Student: The target is the bleomycin resistance protein from Rhodobacterales.

Target sequence: MSAPDLSVLPVLRSPDLDGTQAFYETQLGFVPERVTPDYLILRRSGIELHFCPPDVRDGRATESSCYIRGGGIDALYDEFTARGVAGLRPFVHRPWGMFEFYLSDPWGVLLKFGRSDREGGAPQSLRG

Starting binder: RLNIDGLVIVASFIIDGRPRYIAQDEEMRYHAVREDGTAREISDREMRRRLAEGYRELARRARQ

The predicted pose of the binder on its target:
Amino acid sequence: MSAPDLSVLPVLRSPDLDGTQAFYETQLGFVPERVTPDYLILRRSGIELHFCPPDVRDGRATESSCYIRGGGIDALYDEFTARGVAGLRPFVHRPWGMFEFYLSDPWGVLLKFGRSDREGGAPQSLRG
Amino acid sequence: RLNIDGLVIVASFIIDGRPRYIAQDEEMRYHAVREDGTAREISDREMRRRLAEGYRELARRARQ
């Protein structure tokens, strides 16, 4: 064994893990694993998201976001569009060479999806 | 239930025994739709608040 394999996984915040589980499972197609009442893991197609309650200091909500990269995001966009997922925003072509779309969940988590415009042509939704 | 051209229901929940609806128009704006079919445009923040309430109720019913 040369060196340990390391990875980075986002830990996002939600004040309602039961509701979050229901949304991601039924609308976004994630498979849930409830580790404890206060820790939820959601997995789909190589995406792994962890959720825990917000840090309740001074009554302020914690904002969370993450960036999901890969050529598979085109198919996700088409599925979310066909399902009518609330919070989905249209694909855009960014001036810095990315195709991106965003999805806001009901509790304020922002999921950003992106791929390089060198990873393939324009997404089907942008070609008409 | 669509009473206005270009609205598609994207969420429905039963809250306090009554159906509640959220719809999206062709420009991806959101509307609260009443049982009688009347619709009112709502902000993204209000849309998220209504969805959160609906998913909380859905999860509560699944747990009992």

Tutor: All structures and binding changes here are computed predictions, unconfirmed by measurement.

Student: What does M47F+A52L+R56K do to the binder?

Tutor: Predicted affinity falls sharply. In the starting binder's helix, A52 rests against target W107, R56 forms a salt bridge with target D16, and M47 makes no lasting contact. The variant has no reliable placement, and the three effects can't yet be separated. The starting design remains the parent, the best so far.

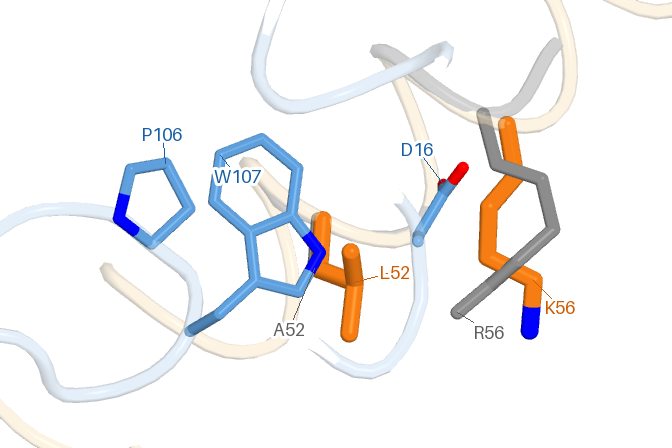
A52L and R56K overlaid on the parent's pose near target D16, P106 and W107, with old side chains gray, new ones orange and target residues blue. Each close-up shows one of several predicted models, with close polar atoms joined by dashes; the description keeps to bonds found in a majority of the models.

Student: And A52L alone?

Tutor: It is predicted to impair binding severely. Alanine's methyl group fits against target W107, whereas leucine yields no convincing complex. Probably the helix lies too close to that ring to accommodate more bulk.

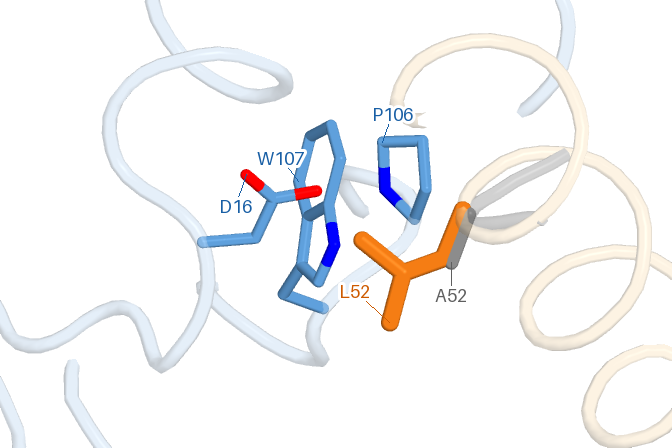
A52L on the parent's pose, near target D16, P106 and W107.

Student: What about R48N?

Tutor: Predicted affinity is essentially unchanged, so the parent keeps arginine. Both side chains lie against target P106 from this helix position, suggesting that the contact needs neither arginine's charge nor its length.

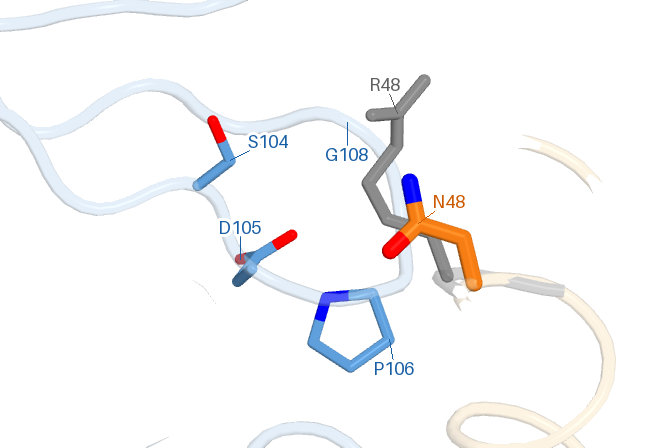
R48N beside target S104, D105, P106 and G108.

Student: How does M47F fare by itself?

Tutor: It is computed to be highly unfavorable. M47 has no persistent target contact, so contacts don't explain why the modelled complex becomes unreliable. A rigid ring might disturb the binder's own packing where flexible methionine fits.

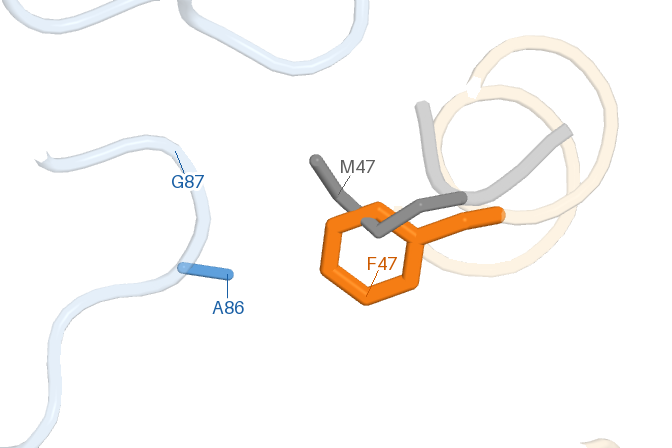
M47F with target A86 and G87.

Student: And V10Q+M47Y+R48F?

Tutor: Predicted affinity falls steeply. In the parent, V10 on the first strand touches target A86, and R48 touches target P106; the variant's contacts are uncertain. Another ring at 47 is suspect, given M47F, but no substitution is isolated here.

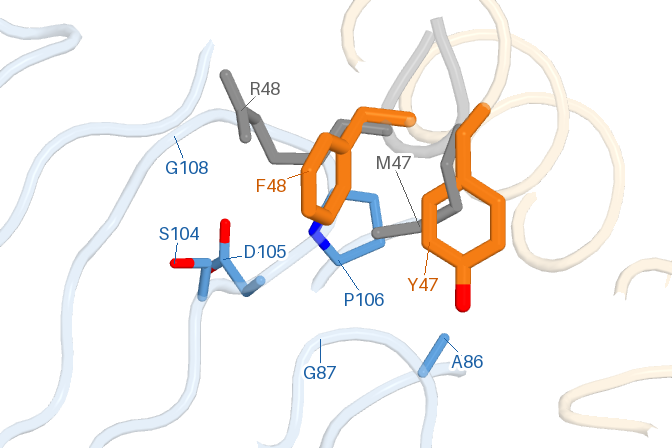
R48F and M47Y near target A86, G87 and P106.

Student: What happens with R48V+R56K+R63D?

Tutor: The set is predicted to impair binding greatly, leaving no dependable pose. The parent's three helix arginines meet target P106, D16 and D18, respectively. Aspartate at 63 would turn a salt bridge into a pairing of like charges, though that may not be the cause.

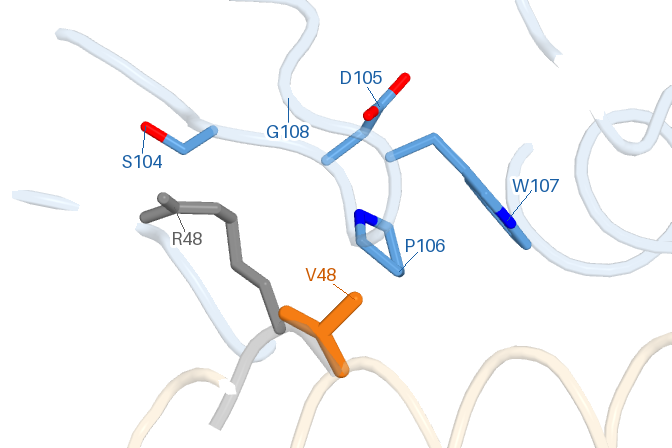
R48V near target D105, P106 and W107.

Student: What does R48V do alone?

Tutor: It too is computed to be very unfavorable, with the contact to target P106 no longer assured. Since asparagine is tolerated, lost charge is an unlikely explanation. Valine branches right beside the backbone, a shape that may fit poorly where the helix meets this target loop.

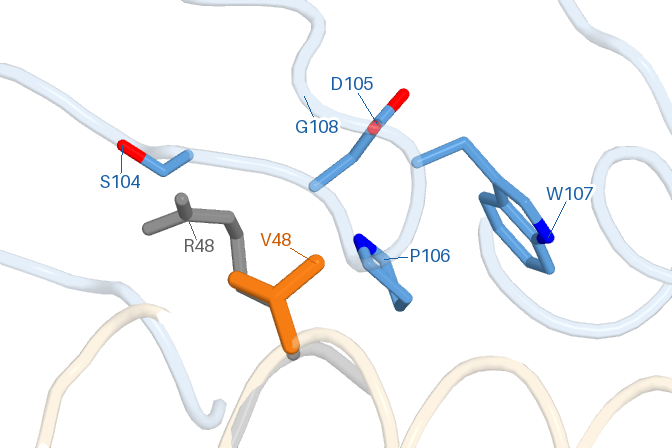
R48V on the parent's pose, beside target P106 and W107.

Student: How about R48P+L51Q+A52V?

Tutor: Predicted affinity falls far below the parent's, and the binder cannot be placed reliably. The original residues cover target A86, P106 and W107. Proline may distort the helix, glutamine makes a nonpolar contact polar, and valine may crowd the tryptophan; any could contribute.

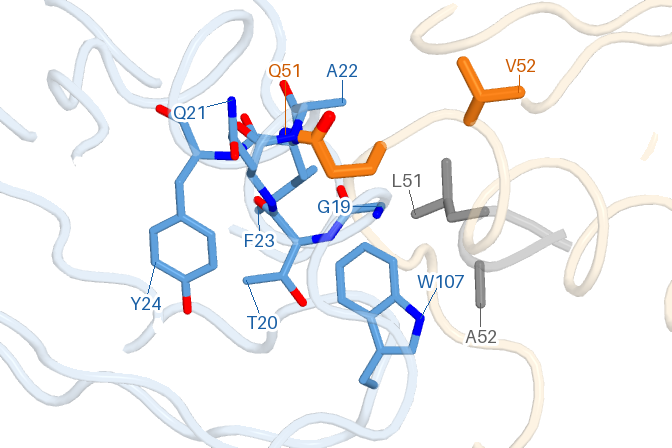
L51Q and A52V on the parent's pose, near target A22, F23 and W107.

Student: And D44E+A52S+R63F?

Tutor: This variant is predicted to impair binding heavily, with no clear docking. D44 has no stable target contact, but serine adds polarity where A52 meets target W107, and phenylalanine cannot keep R63's salt bridge to target D18. Their individual costs are unknown.

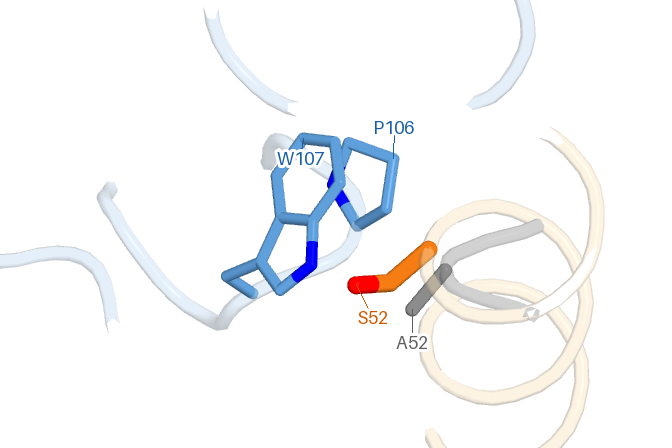
A52S on the parent's pose, beside target P106 and W107.

Student: What comes of I4L+R20T+R50Q?

Tutor: Predicted affinity falls, though less drastically. These binder positions lie in a loop, the second strand and the helix, and none consistently touches the target. Contacts therefore don't account for the variant's uncertain placement. The parent is still the starting design.

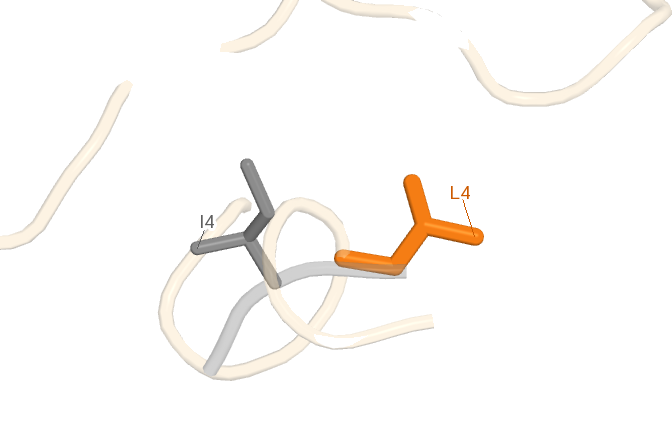
I4L on the parent's pose, with no target residue close enough to draw.

Student: What about V10N?

Tutor: Predicted affinity rises sharply, and this variant becomes the parent. Like valine, asparagine lies against target A86, but it also hydrogen-bonds to the backbone of target G84. A loop can leave backbone groups available to a short amide, which plausibly explains the gain. It comes even though binder L51 loses its contact with target A86.

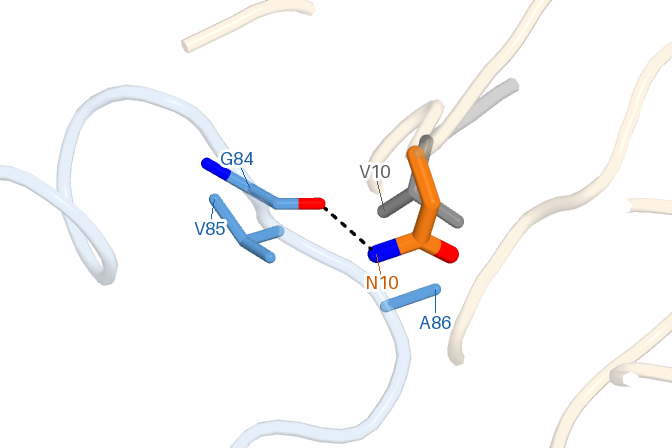
V10N beside target G84, V85 and A86.

Student: And S12A, on the same strand?

Tutor: It is computed to be neutral. Neither serine nor alanine engages the target steadily, so the hydroxyl seems dispensable. The parent keeps S12.

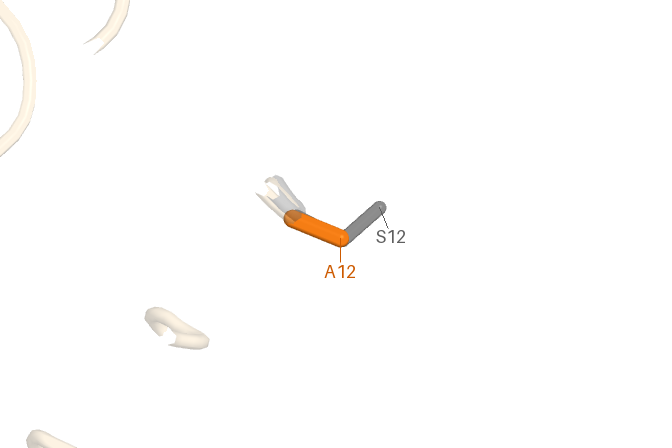
S12A, with no target residue in drawing range.

Student: What does V8A do?

Tutor: It is predicted to improve binding and joins V10N in the parent. Neither residue at this first-strand position holds a target contact, but binder R1 now touches target G84. The smaller side chain may let that end of the binder settle differently.

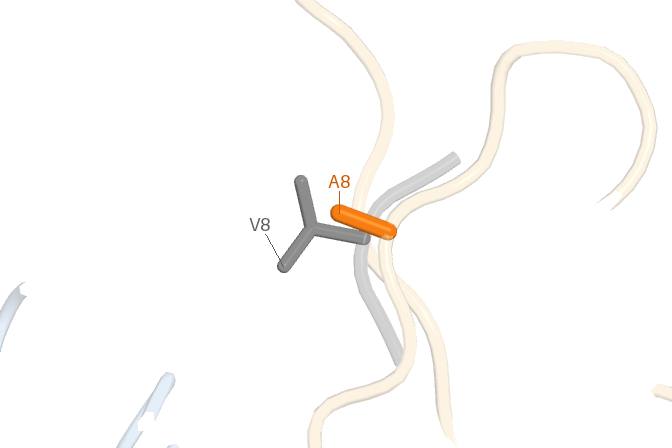
V8A, with no target residue near enough to show.

Student: How does R63K compare?

Tutor: Predicted affinity holds level, and R63 stays. Lysine preserves the salt bridge with target D18, so either positive side chain appears to serve.

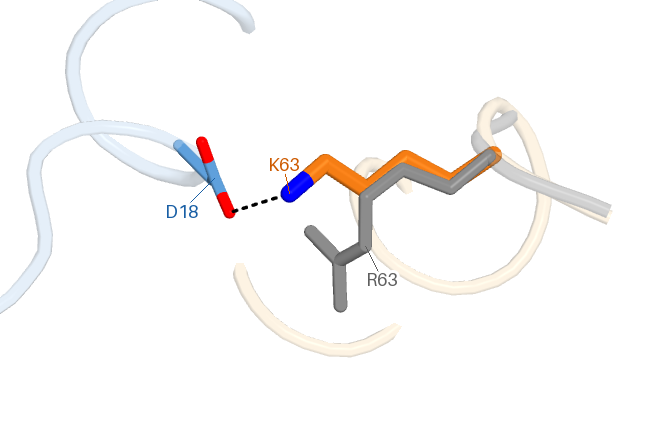
R63K beside target D18.

Student: And L51E?

Tutor: That substitution is computed to be strongly unfavorable. The parent's leucine sits against target P106, while the variant finds no trustworthy arrangement. Burying a carboxylate against a nonpolar proline ring would probably strip away water without offering a partner in return.

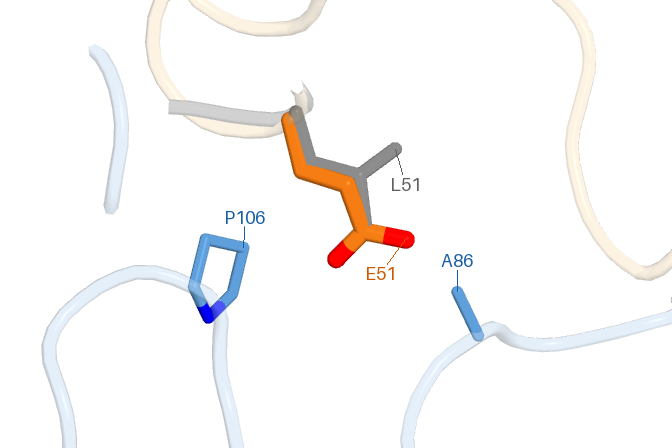
L51E near target A86 and P106.

Student: What about Y30F+Y55Q+R56K?

Tutor: Predicted affinity falls a long way, and the new contacts are unresolved. In the parent, Y30 on the third strand touches target A86 and hydrogen-bonds to the backbone of target G87. Helix residue Y55 nestles among target G19, A22, F23, Q27 and W107, while R56 touches target D16. Phenylalanine lacks the hydroxyl and glutamine the broad ring, so both are plausible losses, but none of the three is tested alone.

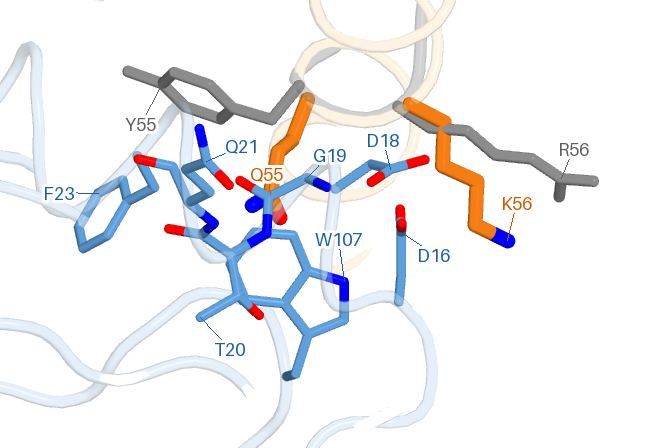
Y55Q and R56K on the parent's pose, near target D16, G19, F23 and W107.

Student: And I9V+P19A+L58I?

Tutor: Together they are computed to be favorable, and all three enter the parent. Strand positions 9 and 19 have no regular target contact before or after, and helix position 58 only grazes target A22 either way. The contacts don't explain the gain. Replacing proline might regularize the second strand, but that is conjecture.

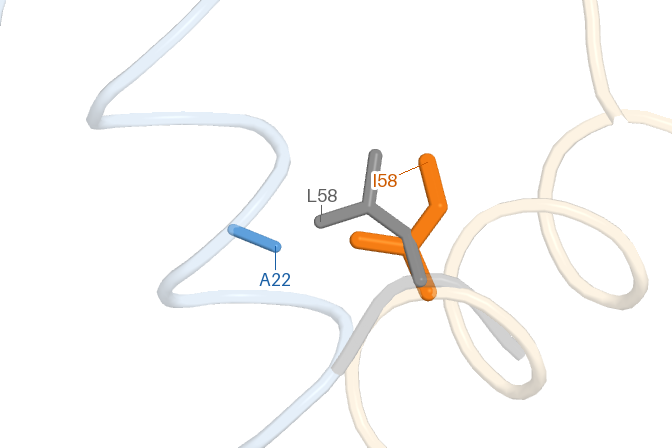
L58I beside target A22.

Student: What does T38S change?

Tutor: Predicted affinity stays about the same, so T38 remains. This fourth-strand position makes no sustained target contact with or without threonine's methyl group.

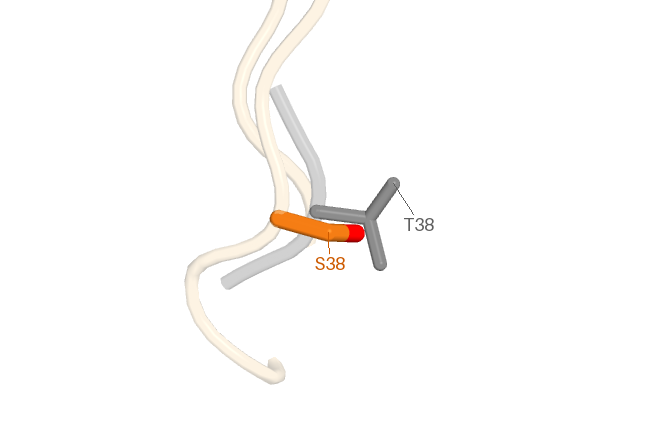
T38S, with no target residue close enough to appear.

Student: Which design is best overall?

Tutor: The one carrying V8A+I9V+V10N+P19A+L58I, which has a confidently modelled interface and predicted affinity far above the start.

Its sequence: RLNIDGLAVNASFIIDGRARYIAQDEEMRYHAVREDGTAREISDREMRRRLAEGYREIARRARQ

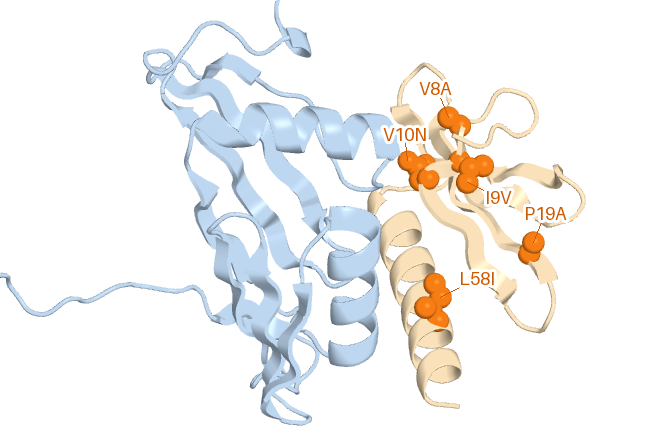
The final complex, with the target pale blue, the binder pale orange and side chains that differ from the start as orange spheres.

Student: So what does this target want from a binder?

Tutor: The predictions favor hydrogen bonds to the backbone of the target's G84–G87 loop, supplied by binder N10 and Y30, both of which also lean on target A86. Asparagine at 10 gives the clearest gain, and a small alanine at 8 seems to help indirectly.

Along the binder's helix, they favor nonpolar leucine at 51 and arginine or asparagine at 48 against target P106, with compact alanine at 52 against target W107. The best model keeps tyrosine at 55 between that tryptophan and the target's helix, now hydrogen-bonded to target Q27. Binder A59 touches target D18, which pairs with either arginine or lysine at 63. R56's initial salt bridge does not persist, so it appears less central.

The predictions argue against leucine's bulk at 52, valine at 48, a negative charge at 51 and phenylalanine at 47, and more tentatively against replacing the tyrosines at 30 and 55.